Client: Which surface does the binder cover?

Consultant: A mostly helical face of a hemerythrin family protein from Clostridia, with an adjoining loop and the chain's end. The structures and binding outcomes here all come from computation, not experiment.

Client: The target sequence is: MKALFTPSLLTGDEMIDTHHKELFKRANDLFESIENKESAEKVQETLGFLADYTTYHFSEEEKLMEEVQYPKTEDHKKMHAALVEDVKNLALKLAAEGPTKDFEDQVNQKVVEWLYTHIKVNDQELAEYKNVRSQMDNLQ

The starting design, a 67-residue minibinder, is: QSKLEKKEKKLKKFFKLQKLFEKYLKRMKERSEEYGDYELSEEEYRKTVEAVYEIIEKVLEKILKSQ

Computed backbone of the complex, before any changes:
Amino acid sequence: MKALFTPSLLTGDEMIDTHHKELFKRANDLFESIENKESAEKVQETLGFLADYTTYHFSEEEKLMEEVQYPKTEDHKKMHAALVEDVKNLALKLAAEGPTKDFEDQVNQKVVEWLYTHIKVNDQELAEYKNVRSQMDNLQ
Amino acid sequence: QSKLEKKEKKLKKFFKLQKLFEKYLKRMKERSEEYGDYELSEEEYRKTVEAVYEIIEKVLEKILKSQ
């Protein structure tokens, strides 16, 4: 399993794009730990790194939304909270059942595919809004 | 140099940016239609349009009031 960060996922915002690349890297580290049959402890640690960076990235993105008074801030935050909950449920699943193929498939479906759609629909829109809003504000 | 020339330059940039904001709103609606699992309600779209035009109007007022 591999999460591919393609150029089509770029938002044009340096901070957001850097964070998104790191998220995909950490998802791949998790897939590799499972495929290399690393210990359950190591797989759990790798999921923890992904979860921690997800929380960090969403916190930074939400700060950005507040800074630019993004009209869709509250809807965007709800989407972030939903992923955080799904990652928590994946951690519980991993602890209960181990790093099965079903677990790997659920990570791909609930995190990687979710990120792809969220970036294409929501984060590219946020980056576009920020760019225009910043230029408008600089006209004052 | 003149206050009029500076105001004219700001207005030209303003209208260009207004056009970009309007494209942003159009792309927001198009993305909602393209990704069927993501649904933008009519109320959410209307509120976003209103917020964007409020910003546009405030910036225009500041440019015009700059003497």

How do they meet?

Consultant: The binder's two helices and connecting loop lie across the target's Pro71, Lys72 and the stretch from Lys120 to Gln140. Residues numbered up to 67 here are the binder's; higher ones are the target's.

Client: True or false: with Ile55Leu, predicted binding falls below the starting design's.

Consultant: False; it is about the same. On the second helix, leucine keeps isoleucine's contact with target Arg133 and adds Met136, while Val59 loses Leu139. We keep the starting design.

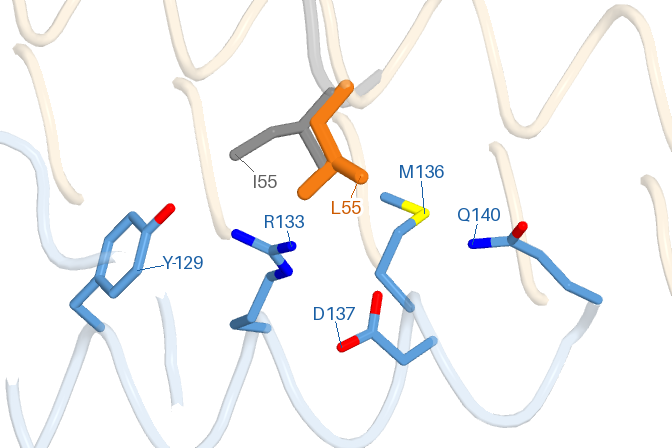
Ile55Leu near target Arg133 and Met136, with the old side chain gray, the new one orange and target residues blue. In every panel, a dashed line is a polar contact in that particular model; the description keeps to bonds found in a majority of the models.

Client: Is Arg27Tyr + Ala51Ser predicted to be better, worse or the same?

Consultant: Far worse. Arg27, on the first helix, formed a salt bridge with target Glu128, and Ala51 rested on Pro71. Losing the charge or adding polarity could hurt, but this candidate has no reliable placement to inspect.

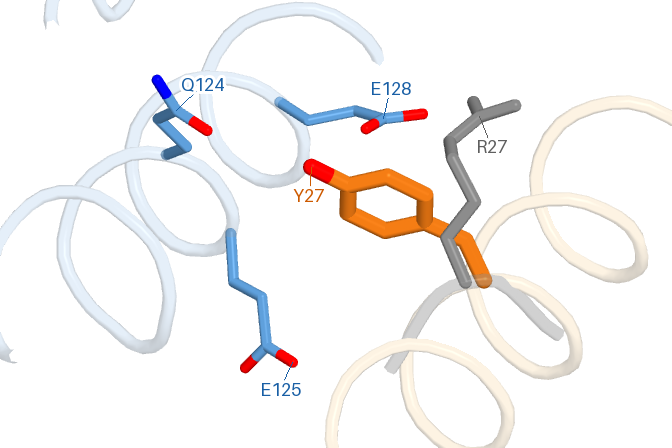
Arg27Tyr with target Gln124, Glu125 and Glu128.

Client: What is the predicted effect of Glu39Tyr?

Consultant: Decline. This loop position had no steady contact; tyrosine reaches target Val121 and hydrogen-bonds to Glu125. However, Arg31 loses both those neighbors and its salt bridge to Glu128, which may outweigh the gain.

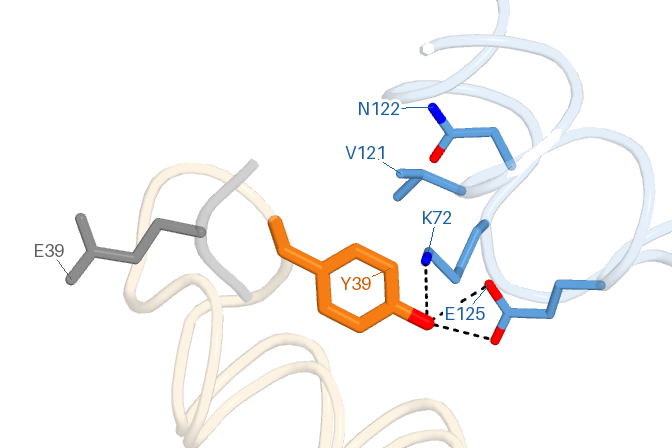
Glu39Tyr with target Lys72, Val121 and Glu125.

Client: Does Phe21Met + Ile63Arg reduce predicted binding?

Consultant: Yes, sharply. Phe21, on the first helix, lay against target Tyr129, Val132, Arg133 and Met136, while Ile63 grazed Leu139. The new complex is too uncertain to show which substitution is responsible.

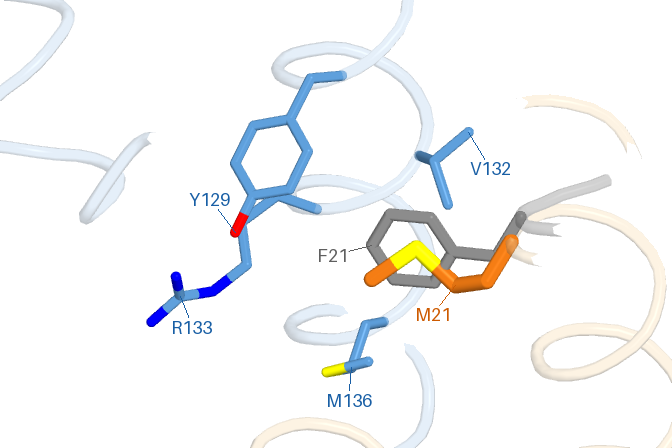
Phe21Met with target Tyr129, Val132, Arg133 and Met136.

Client: True or false: Phe14His + Phe21Met weakens predicted binding.

Consultant: True. Histidine keeps Phe14's contacts with target Met136 and Leu139, but is more polar against these greasy side chains. Met21 holds Val132 and Met136 while giving up Tyr129 and Arg133. Either change could contribute.

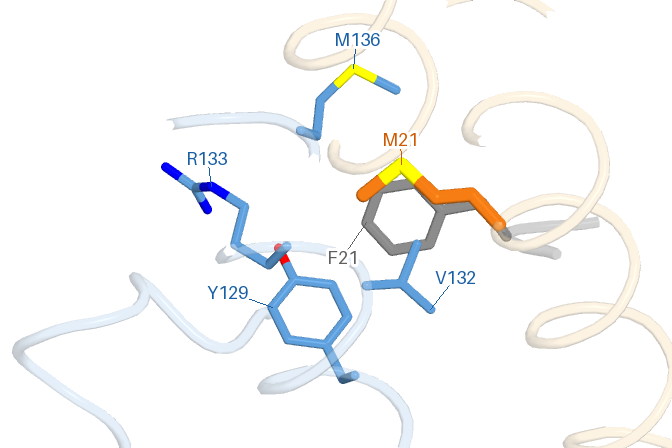
Phe21Met beside target Tyr129, Val132, Arg133 and Met136.

Client: How does Lys13Arg + Leu17Ile + Ala51Leu + Ile55Ala compare with the best design so far?

Consultant: It is predicted to bind worse. The first three positions keep their target partners, including Leu139 and Pro71, but the small Ala55 hardly reaches Arg133. That lost packing is one possible cause among four substitutions.

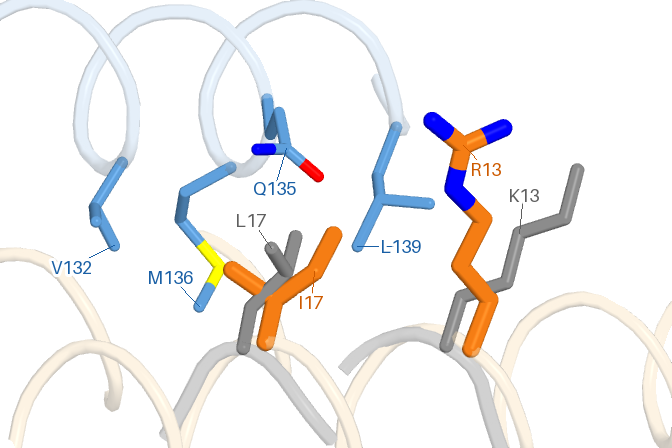
Leu17Ile and Lys13Arg with target Gln135, Met136 and Leu139.

Client: A verdict on the predicted effect of Met28Leu?

Consultant: Decline. Methionine spanned target Lys72 and Glu125 from the first helix; the shorter, branched leucine touches only Glu125. Val59 also loses Leu139, and a new hydrogen bond from Tyr24 to Glu125 apparently doesn't compensate.

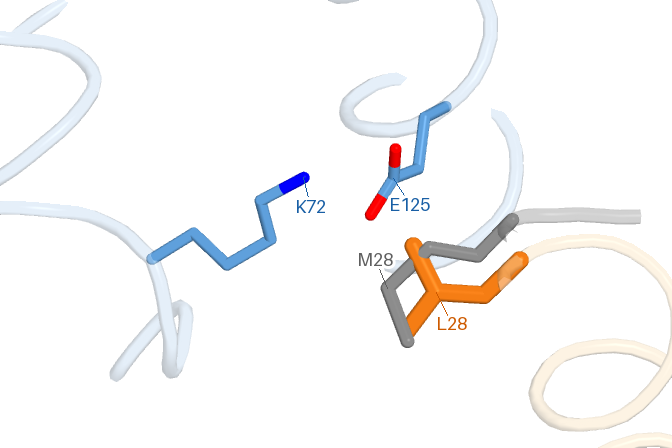
Met28Leu with target Lys72 and Glu125.

Client: Does Leu17Phe + Arg27Met + Glu44Asn + Ile63Met reduce predicted binding?

Consultant: Yes, greatly, and no dependable binding arrangement emerges. It removes Glu44's like charge near target Asp75, but also Arg27's salt bridge, and enlarges the residue facing Gln135, Met136 and Leu139. I can't separate those effects.

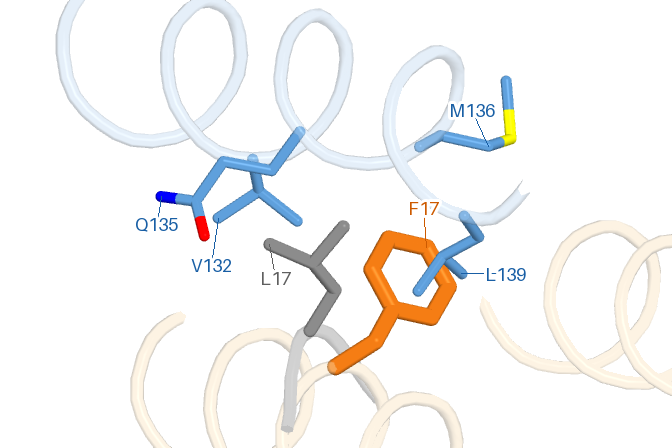
Leu17Phe with target Gln135, Met136 and Leu139.

Client: True or false: Arg31His is predicted to bind less well.

Consultant: True, by a wide margin. Arginine, late in the first helix, touched target Val121 and Glu125 and paired with Glu128. Histidine, shorter and mostly uncharged, retains only Val121. This design seems to depend on reaching those glutamates.

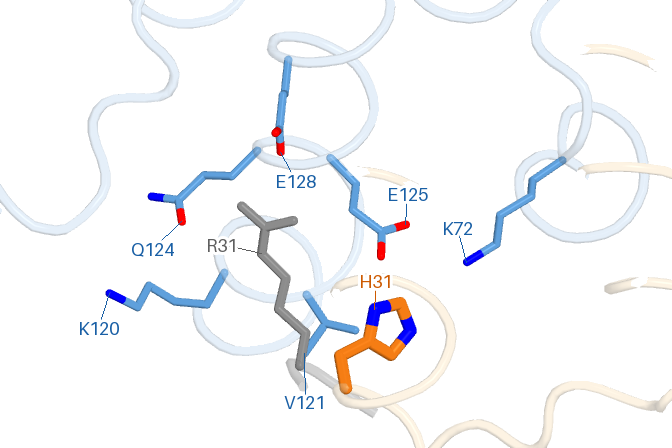
Arg31His with target Val121, Glu125 and Glu128.

Client: Is Tyr35Phe better, worse or the same in the predictions?

Consultant: About the same. Both rings lie against target Lys120 and Val121, so the hydroxyl looks dispensable. The starting design remains the best design so far.

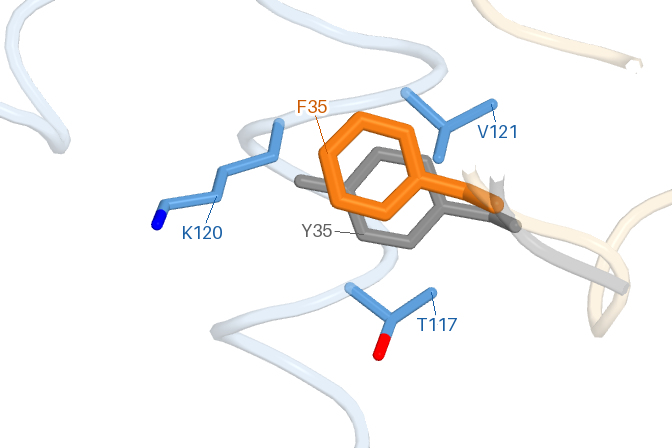
Tyr35Phe with target Lys120 and Val121.

Client: A verdict on what Tyr24Trp does to predicted binding?

Consultant: Improvement. In the middle of the first helix, tryptophan keeps tyrosine's contacts with target Glu125, Glu128 and Tyr129. It also reaches Tyr70 and hydrogen-bonds to Glu125's backbone, so the broader ring probably fills this site better. We carry it forward.

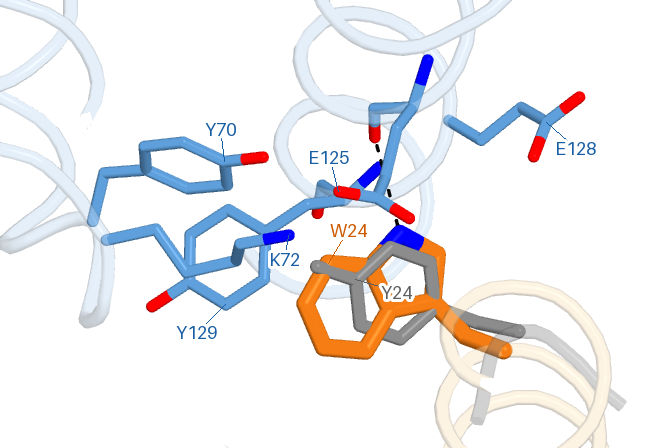
Tyr24Trp with target Tyr70, Glu125, Glu128 and Tyr129.

Client: Does adding Ala51Phe + Ile55Leu reduce predicted binding?

Consultant: No, it increases it. Alanine touched only target Pro71; phenylalanine extends to Tyr129 too, while Leu55 stays on Arg133. Ile55Leu alone was neutral earlier, which suggests the ring helps, though it is never tried alone. Both are kept.

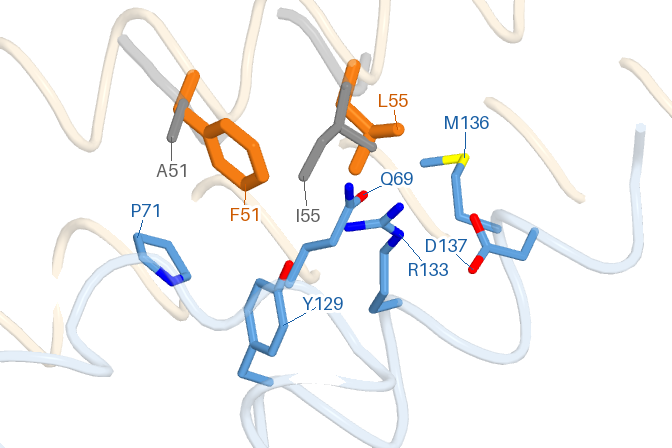
Ala51Phe and Ile55Leu with target Pro71, Tyr129 and Arg133.

Client: True or false: Glu39Tyr + Glu44Arg + Thr48Val + Val59Ser weakens predicted binding.

Consultant: False; it is expected to bind better, and all four are kept. Arg44 turns a repulsion with target Asp75 into a salt bridge and hydrogen-bonds to Pro71's backbone. Tyr39, unfavorable alone earlier, bonds to Lys72 and Glu125. Val48 stays on Pro71, and Ser59 trades Leu139 for a hydrogen bond to Gln140. Arg31 again loses Glu128. The charge reversal is a plausible benefit, but no substitution is isolated.

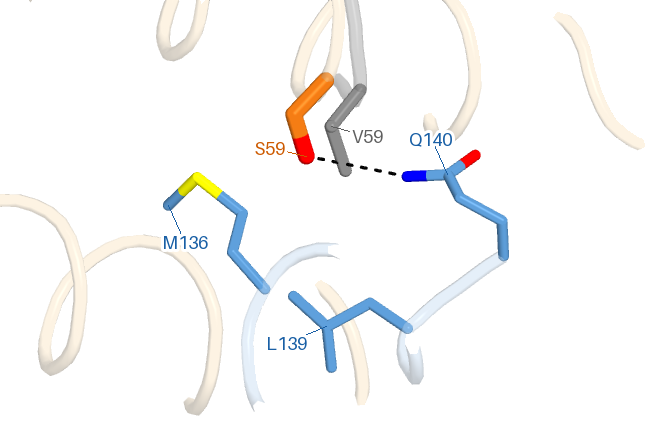
Val59Ser with target Met136, Leu139 and Gln140.

Client: Is Met28Leu + Tyr38Glu predicted to be better, worse or the same?

Consultant: About the same, so neither is kept. This time leucine touches both target Lys72 and Glu125, as methionine does, perhaps explaining why it is tolerated. In the loop, Tyr38 only skimmed Met79 and Trp114, leaving little to lose.

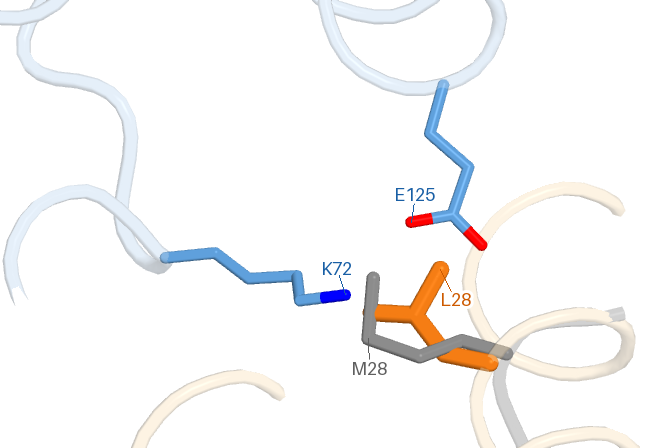
Met28Leu beside target Lys72 and Glu125.

Client: A verdict on the predicted effect of Phe21Met alone?

Consultant: Negligible. Methionine loses target Met136 but keeps Tyr129, Val132 and Arg133. A flexible hydrophobic chain seems sufficient in this design, though Phe21 stays.

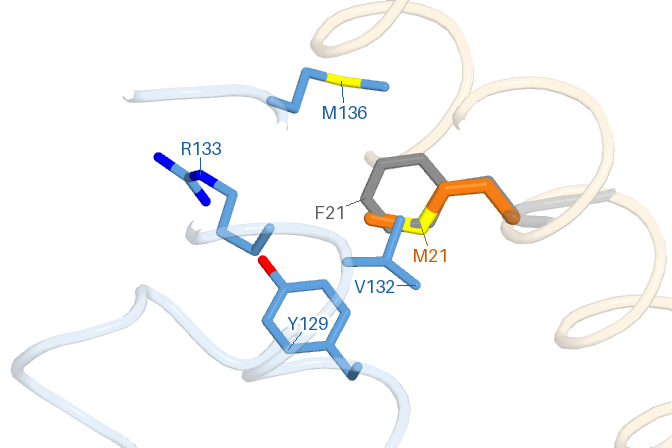
Phe21Met near target Tyr129, Val132, Arg133 and Met136.

Client: Does Arg31Thr reduce predicted binding?

Consultant: No, it holds about level. Arginine now has a salt bridge with target Glu125 and a hydrogen bond to Val121's backbone; threonine merely brushes Val121. The contacts alone don't explain this tolerance, though Trp24 and Tyr39 may now secure the region. Arg31 stays.

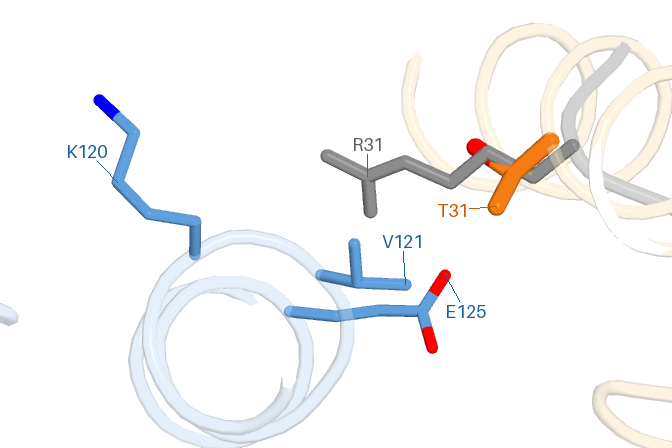
Arg31Thr with target Lys120, Val121 and Glu125.

Client: Which design is best overall?

Consultant: The one with Tyr24Trp + Glu39Tyr + Glu44Arg + Thr48Val + Ala51Phe + Ile55Leu + Val59Ser. It is predicted to bind far better than the start, with a confidently modelled interface.

Its sequence is: QSKLEKKEKKLKKFFKLQKLFEKWLKRMKERSEEYGDYYLSEERYRKVVEFVYELIEKSLEKILKSQ

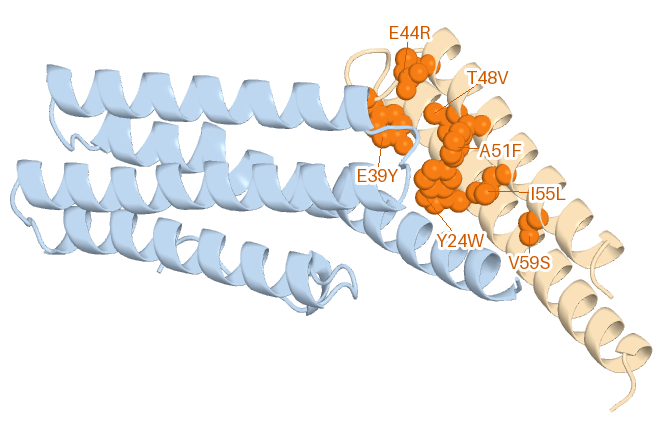
The final complex, with the target pale blue, the binder pale orange and side chains that differ from the start as orange spheres.

Client: So what does this target want from a binder?

Consultant: The predictions favor hydrophobic side chains at binder positions 14, 17 and 21, covering the target from Tyr129 to Leu139, and tryptophan at 24 between Tyr70 and Glu125. Position 28 does best when it reaches both Lys72 and Glu125. As groups, they favor an aromatic at 51 on Pro71 with leucine at 55 on Arg133, and a positive charge at 44 facing Asp75 with hydrogen-bonding residues at 39 and 59.

They argue for caution with polar residues at 14 and 51, alanine at 55, and arginine at 63 or its removal from 27, although each was tried only in combination. Above all, avoid stripping contacts from the target's Glu125 and Glu128 until other residues hold that patch: replacing Arg31 is predicted to be costly in the starting design, yet tolerated in the final one.